Engineer: What is the starting design, and how does it sit? The target is a STAS domain-containing protein from Shewanella, possibly just one domain of it: MLEFVTQGDRCKLVGELSQQAVVQHWPKVDGLIGNQVNNLDLSGLIYSDTAGIALLIHLCGLATQAGRTLTLHSAPAQLQKLIGLYDLQDFFVEEAQ

The binder is a nanobody: QVQLVESGGGSVQAGGSLRLSCAASGTTLSTYNIGWFRQAPGKEREGVAALFTLFGLTYYADSVKGRFTVSLDNAKNTVYLQMNSLKPEDTALYYCAATSRRGGLSFGPGKYDYWGQGTQVTVSA

In silico complex, binder last:
């Protein structure tokens, strides 16, 4: 249900970023996206929950740990509501409506 | 006013362990992101560990991974740095730092708003 589409330094997430997807991907999270990836495109996400947000933040933290910055782009409206609820706006580049 | 006070530093032989504490007053640490930093004589301050408190996520510099562990005790409003298998290269003044949750997660000292005075750790060969 969740796909990672990588082109160069960008990776697009497509599908559902749910607890189920997080449980599936967390064991190999260190290699989940390439270390050349500096930008995640979230515009293809149709759903996310709190576990999904935690995975996104963790990917940013792993990049920071490695001396890189991972930028999260174009969060859809449903995800933007969760971002606001948790006060996480500084991790995300907002999409213009 | 937010105050951070480090303690637990001292002198140990290589291979030894120390636990540093950072007690906070004037705020609740669980609403902040926490970093541990260190500065050896003649060197720049460097990030050692970071804690994203909302999800309990922890991150470490390569030089300390597997040896250092950060944790938070909400009841005591205190963050800890457990340092095991210490090496002479770990000798430094250690600082805790805090920034609001909005400040993100960083090993860069410029991202942190509040700092303790530091506690000295000396590791002899």
């Amino acid at each position: 249900m969740l796909e990672f589409v990588t082109q160069g330094d960008r990776c697009k997430l497509v599908g559902e970023l749910s607890q189920q997807a997080v449980v599936q991907h967390w064991p190999k999270v260190d290699g989940l996206i390439g270390n050349q990836v500096n930008n995640l495109d979230l515009s293809g996400l149709i759903y996310s929950d709190t576990a999904g947000i935690a995975l996104l933040i963790h990917l940013c933290g792993l990049a920071t740990q490695a001396g890189r910055t991972l930028t999260l782009h174009s969060a859809p409206a449903q995800l933007q509501k969760l971002i606001g609820l948790y006060d996480l706006q500084d991790f995300f580049v907002e999409e213009a409506q | 006013q937010v105050q951070l006070v480090e303690s637990g530093g001292g002198s140990v032989q290589a291979g030894g362990s120390l636990r540093l504490s950072c007690a906070a007053s004037g705020t609740t640490l669980s609403t902040y992101n926490i970093g541990w930093f260190r500065q050896a004589p003649g060197k720049e301050r460097e990030g050692v560990a970071a804690l994203f408190t909302l999800f309990g996520l922890t991150y470490y510099a390569d030089s300390v991974k597997g040896r250092f562990t950060v944790s938070l005790d909400n009841a005591k409003n205190t963050v800890y740095l457990q340092m095991n298998s210490l090496k002479p290269e770990d000798t430094a003044l250690y600082y805790c730092a805090a920034t609001s949750r909005r400040g993100g997660l960083s090993f860069g000292p410029g991202k942190y708003d509040y700092w303790g005075q530091g506690t000295q750790v000396t590791v002899s060969a």

Analyst: All structures and binding outcomes here are predictions from modeled complexes, not measurements. Numbering is sequential along each chain, not an antibody scheme.

The binder's CDR2 lies across a largely helical face. Its Phe52, Leu54, Phe55 and Leu57 cover a hydrophobic patch that includes the target's Trp26, Ile53, Ile57, Tyr86, Leu88 and Phe91, and its Tyr59 hydrogen-bonds to the target's His58. Framework residues meet the target's Gln65. CDR3 reaches the target's Leu88 and Phe91, with Arg102 forming a salt bridge to Asp87.

Engineer: What does Y59F do in CDR2?

Analyst: Computed binding goes down. Phenylalanine keeps the ring against the target's His58, Gly61, Leu62 and Gln65 but cannot hydrogen-bond to His58, so the hydroxyl probably matters. The starting design remains the incumbent.

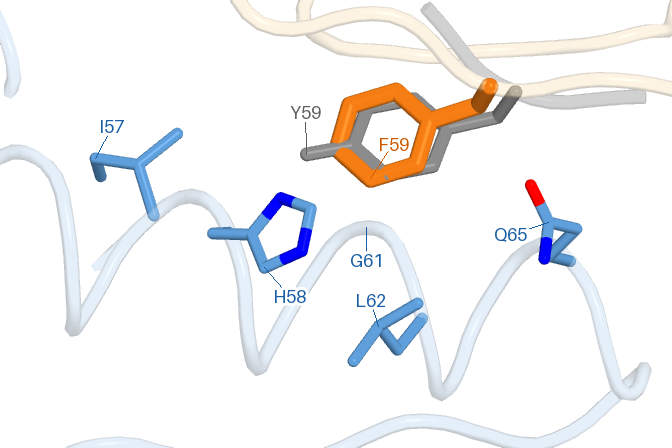
Y59F near the target's His58 and Gln65, with the old side chain gray, the new one orange and target residues blue. Each close-up shows one of several predicted models, with close polar atoms joined by dashes; a bond that most other predictions lack is treated as absent in the text.

Engineer: And L54S, in the same loop?

Analyst: It sends computed binding down sharply, and the model cannot place the binder reliably. Leucine rests against the target's Tyr86 and Leu88; small, polar serine presumably cannot cover that greasy surface.

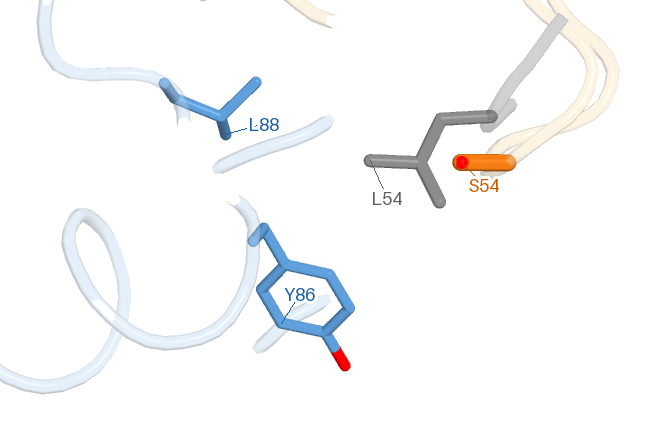
L54S with the target's Tyr86 and Leu88.

Engineer: What about G104R+L105M in CDR3?

Analyst: Computed binding goes up, making this the incumbent. Glycine only grazes the target's Phe91, whereas arginine lies against it and hydrogen-bonds to the backbone of Leu70 and Phe91. Position 105 leaves Phe91 for the target's Thr64. Arginine's long chain and donor-rich tip suit exposed backbone carbonyls, but neither mutation can take the credit alone.

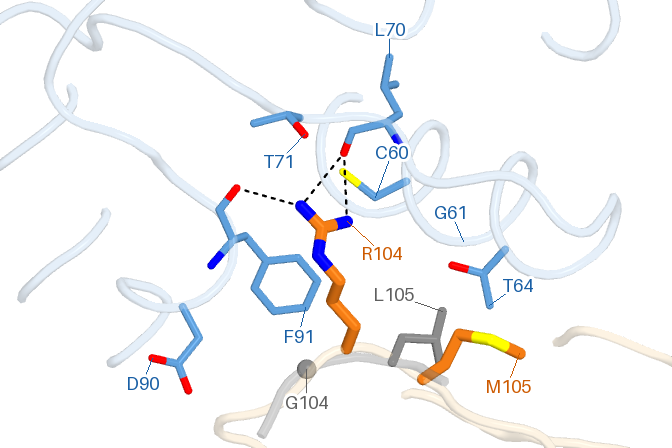
G104R+L105M with the target's Thr64, Leu70 and Phe91.

Engineer: How does Y59R+R104N fare?

Analyst: Computed binding goes down steeply, with no dependable binding arrangement. The variant replaces the ring beside the target's His58 with a flexible, charged chain and shortens the side chain that reaches the Leu70 and Phe91 backbone. Either could be responsible.

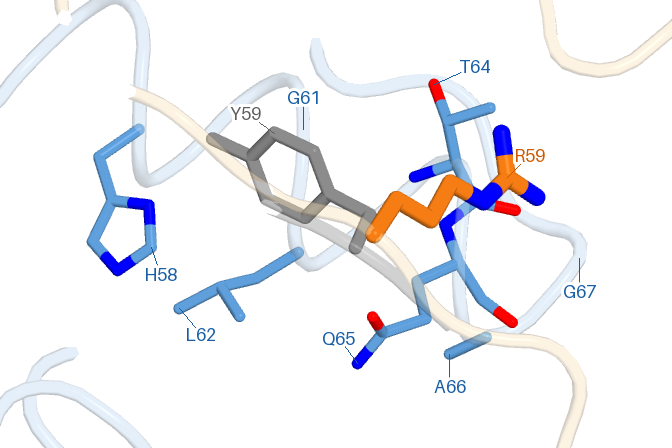
Y59R near the target's His58 and Gln65, with the variant laid onto the earlier design's pose.

Engineer: Back in CDR2, what comes of L57F?

Analyst: Up goes computed binding, and Phe57 joins the incumbent. Like leucine, it touches the target's Trp26 and His58, but it trades contact with the target's Ile57 for Ala54. A broad ring plausibly fits better between those aromatic neighbors.

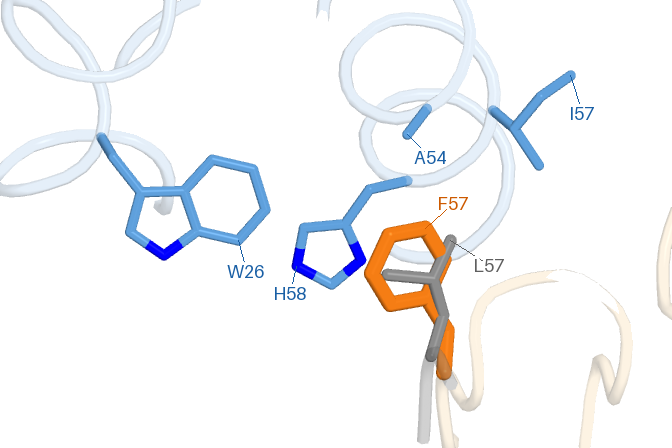
L57F with the target's Trp26, Ala54, Ile57 and His58.

Engineer: And L54V+F55W?

Analyst: Computed binding goes down a long way. The shorter valine loses the target's Tyr86 and Leu88. Tryptophan keeps the target's Thr50, Ala54 and Ile57 but loses Ile53, and the binder's Arg102 loses Leu88 and a hydrogen bond to the Tyr86 backbone. Both residues remain hydrophobic, suggesting a problem of shape, though their effects cannot be separated.

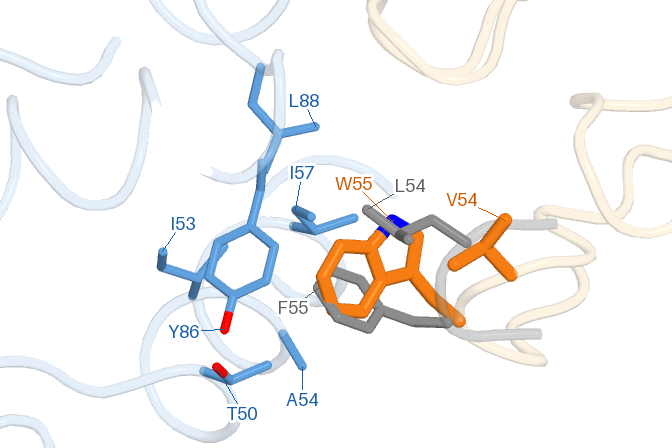
L54V+F55W with the target's Ile53, Ile57, Tyr86 and Leu88.

Engineer: What happens with F57K+R104V?

Analyst: The pair takes computed binding far down and leaves the docking uncertain. Lysine puts a charge where a ring meets the target's Trp26, and valine's side chain cannot hydrogen-bond to the target's Leu70 backbone. Both are plausible costs.

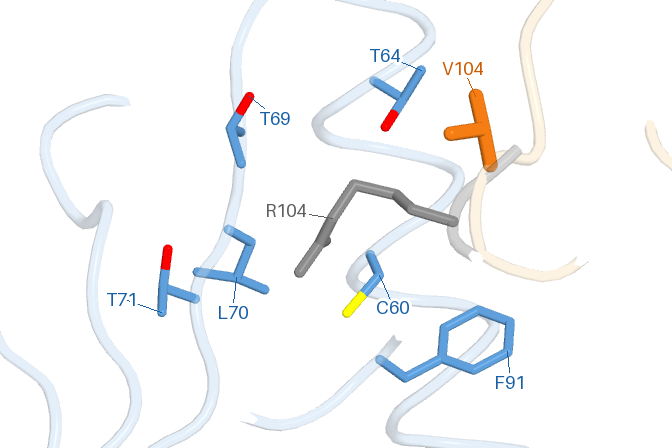
R104V with the target's Cys60, Thr69, Leu70 and Phe91.

Engineer: How about L54Y?

Analyst: Computed binding goes down. Despite its size, tyrosine only brushes the target's Tyr86 and loses Leu88, while the binder's Arg102 loses its bond to the Tyr86 backbone. This site seems to favor leucine's shape over sheer bulk.

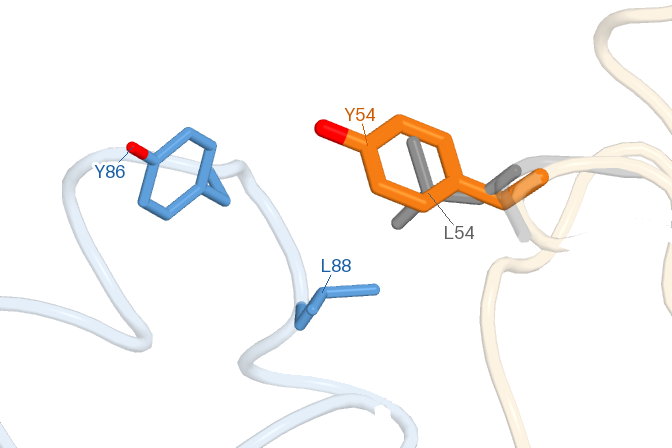
L54Y with the target's Tyr86 and Leu88.

Engineer: And F57S?

Analyst: With serine, computed binding goes down heavily, and no trustworthy complex emerges. It probably leaves the target's Trp26, Ala54 and His58 uncovered, consistent with a need for a large hydrophobic side chain here.

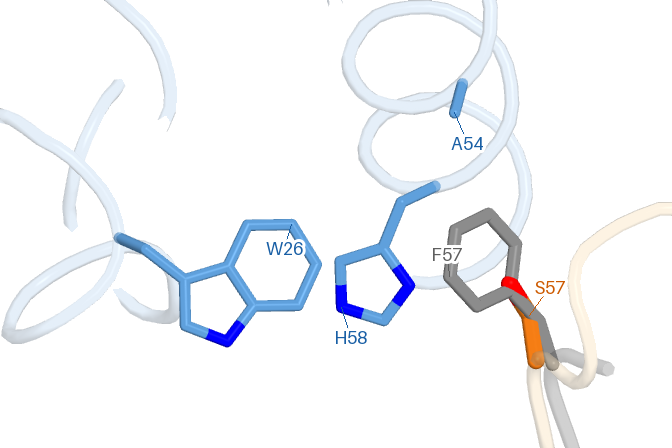
F57S with the target's Trp26, Ala54 and His58.

Engineer: What does M105I do in CDR3?

Analyst: Computed binding goes up, so the incumbent now carries Ile105. Both side chains touch the target's Thr64, and now the binder's Phe107 does too. The stiffer, beta-branched isoleucine may steady the loop there.

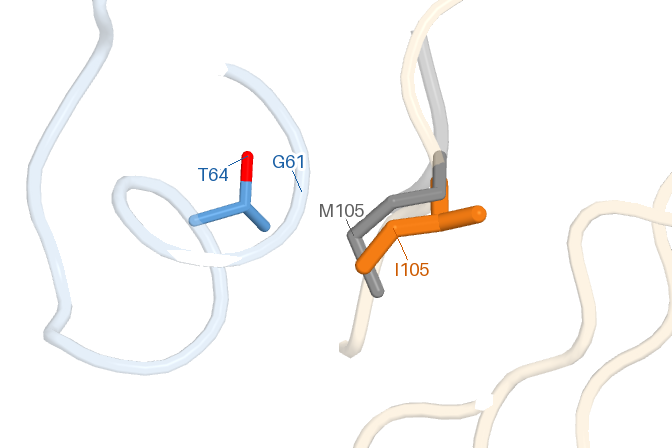
M105I with the target's Gly61 and Thr64.

Engineer: What about Y59D?

Analyst: Computed binding goes down sharply, and the binder's position becomes unreliable. Aspartate can accept hydrogen bonds, but it is short and charged, and likely cannot replace a ring lying along the target's helix from His58 to Gln65.

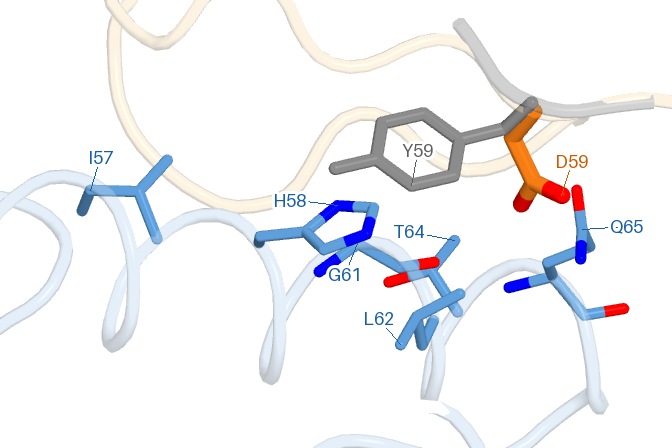
Y59D near the target's His58, Leu62 and Gln65, with the variant laid onto the earlier design's pose.

Engineer: And Y59F+I105L together?

Analyst: They drive computed binding far down. The hydrogen bond to the target's His58 disappears again, leucine makes only glancing contact with the target's Thr64 and Phe91, and the binder's Phe107 loses Thr64. Y59F alone costs less, hinting that leucine adds harm, but that comparison involves a different incumbent.

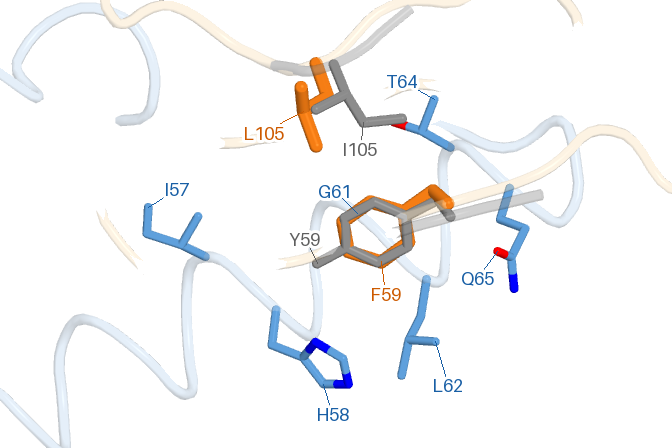
Y59F+I105L with the target's His58, Thr64 and Gln65.

Engineer: How does F52P fare in CDR2?

Analyst: Computed binding goes down. Phenylalanine touches the target's Ile57 and Phe91, while proline keeps no stable contact, and the binder's Phe107 loses Thr64. The binder's Phe55 gains the target's Thr50, and Arg104 gains Cys60 and Glu95, but these apparently do not make up for the ring.

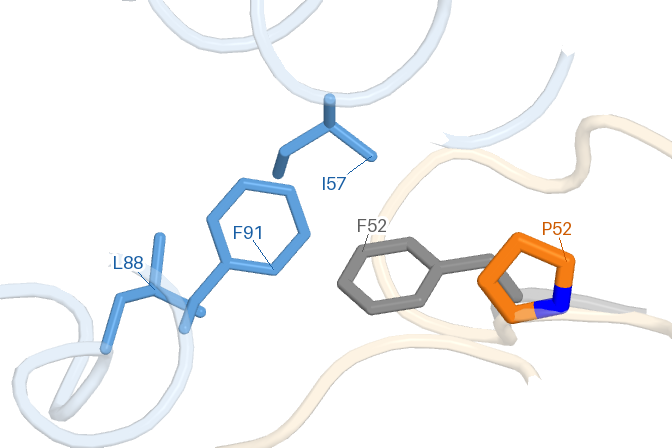
F52P with the target's Ile57, Leu88 and Phe91.

Engineer: What comes of Y59E?

Analyst: Again computed binding goes down steeply, without a credible placement. Glutamate reaches farther than aspartate but also brings a charge and no ring, which seems a poor match for the surface around the target's Gly61 and Leu62.

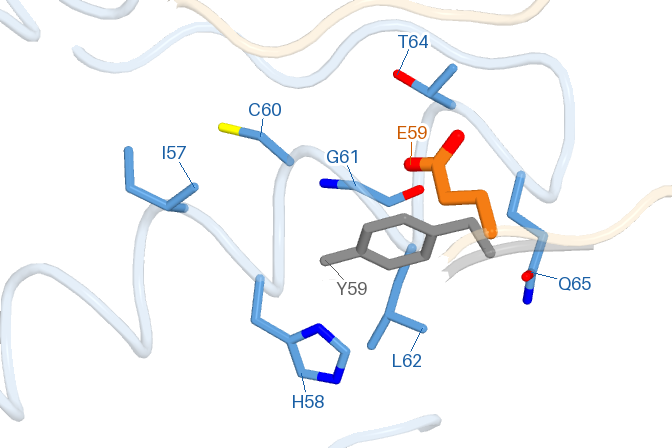
Y59E near the target's His58, Gly61 and Leu62, with the variant laid onto the earlier design's pose.

Engineer: And F55T?

Analyst: That sends computed binding far down. Threonine still touches the target's Ala54 and Ile57 but misses Ile53, and the binder's Phe107 loses Thr64. A smaller, more polar side chain probably buries too little of this patch.

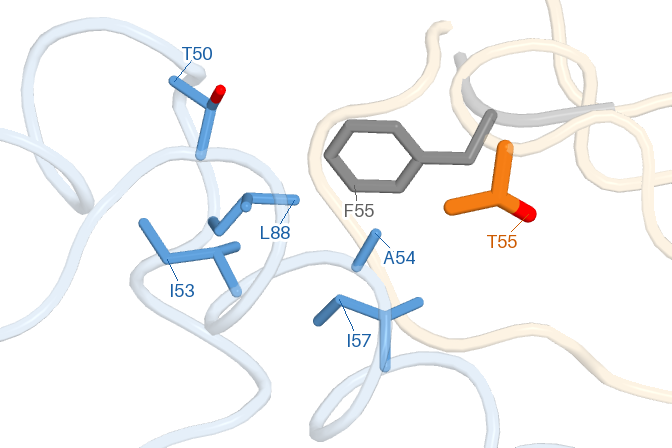
F55T with the target's Ile53, Ala54 and Ile57.

Engineer: What does F52Y do?

Analyst: Computed binding goes down. The ring still meets the target's Ile57 and Phe91, though the binder's Phe107 loses Thr64. The contacts explain little here; the hydroxyl may be awkward in nonpolar surroundings.

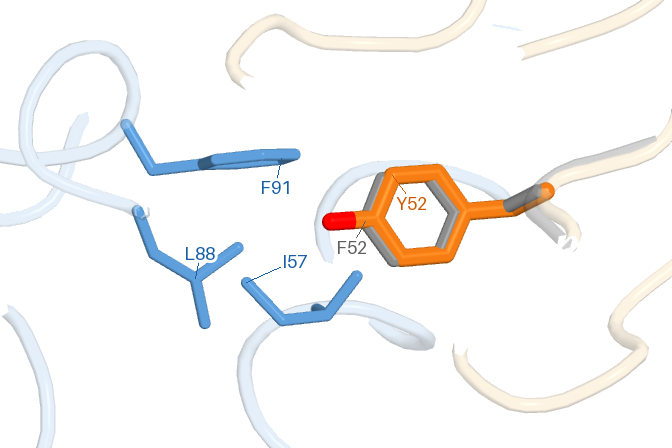
F52Y with the target's Ile57, Leu88 and Phe91.

Engineer: Which design is best overall?

Analyst: The incumbent carrying L57F+G104R+M105I, with position 105 having gone from leucine through methionine to isoleucine. Its computed binding is far above the start, and its interface is confidently predicted. The sequence is: QVQLVESGGGSVQAGGSLRLSCAASGTTLSTYNIGWFRQAPGKEREGVAALFTLFGFTYYADSVKGRFTVSLDNAKNTVYLQMNSLKPEDTALYYCAATSRRGRISFGPGKYDYWGQGTQVTVSA

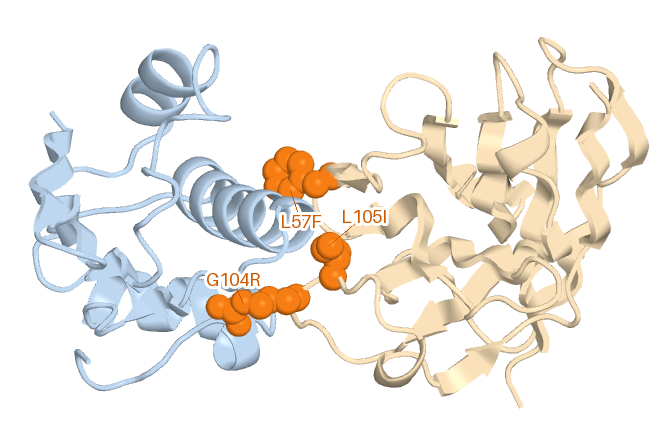
The whole final complex, with the target pale blue, the binder pale orange and side chains that differ from the start as orange spheres.

Engineer: So what does this target want from a binder?

Analyst: The predictions favor a closely fitted hydrophobic CDR2: Phe52 against the target's Ile57 and Phe91, Leu54 against Tyr86 and Leu88, Phe55 against Ile53, Ala54 and Ile57, and Phe57 against Trp26 and His58. At binder position 59 they favor tyrosine, with both its ring and its hydrogen bond to the target's His58.

In CDR3, they favor isoleucine at 105, sharing the target's Thr64 with Phe107. Arg104 reaches the target's Leu70 and Phe91 backbone, although it is never changed alone.

They disfavor small polar residues at binder positions 54, 55 and 57, acidic residues or phenylalanine at 59, proline at 52, and tyrosine at 52 or 54.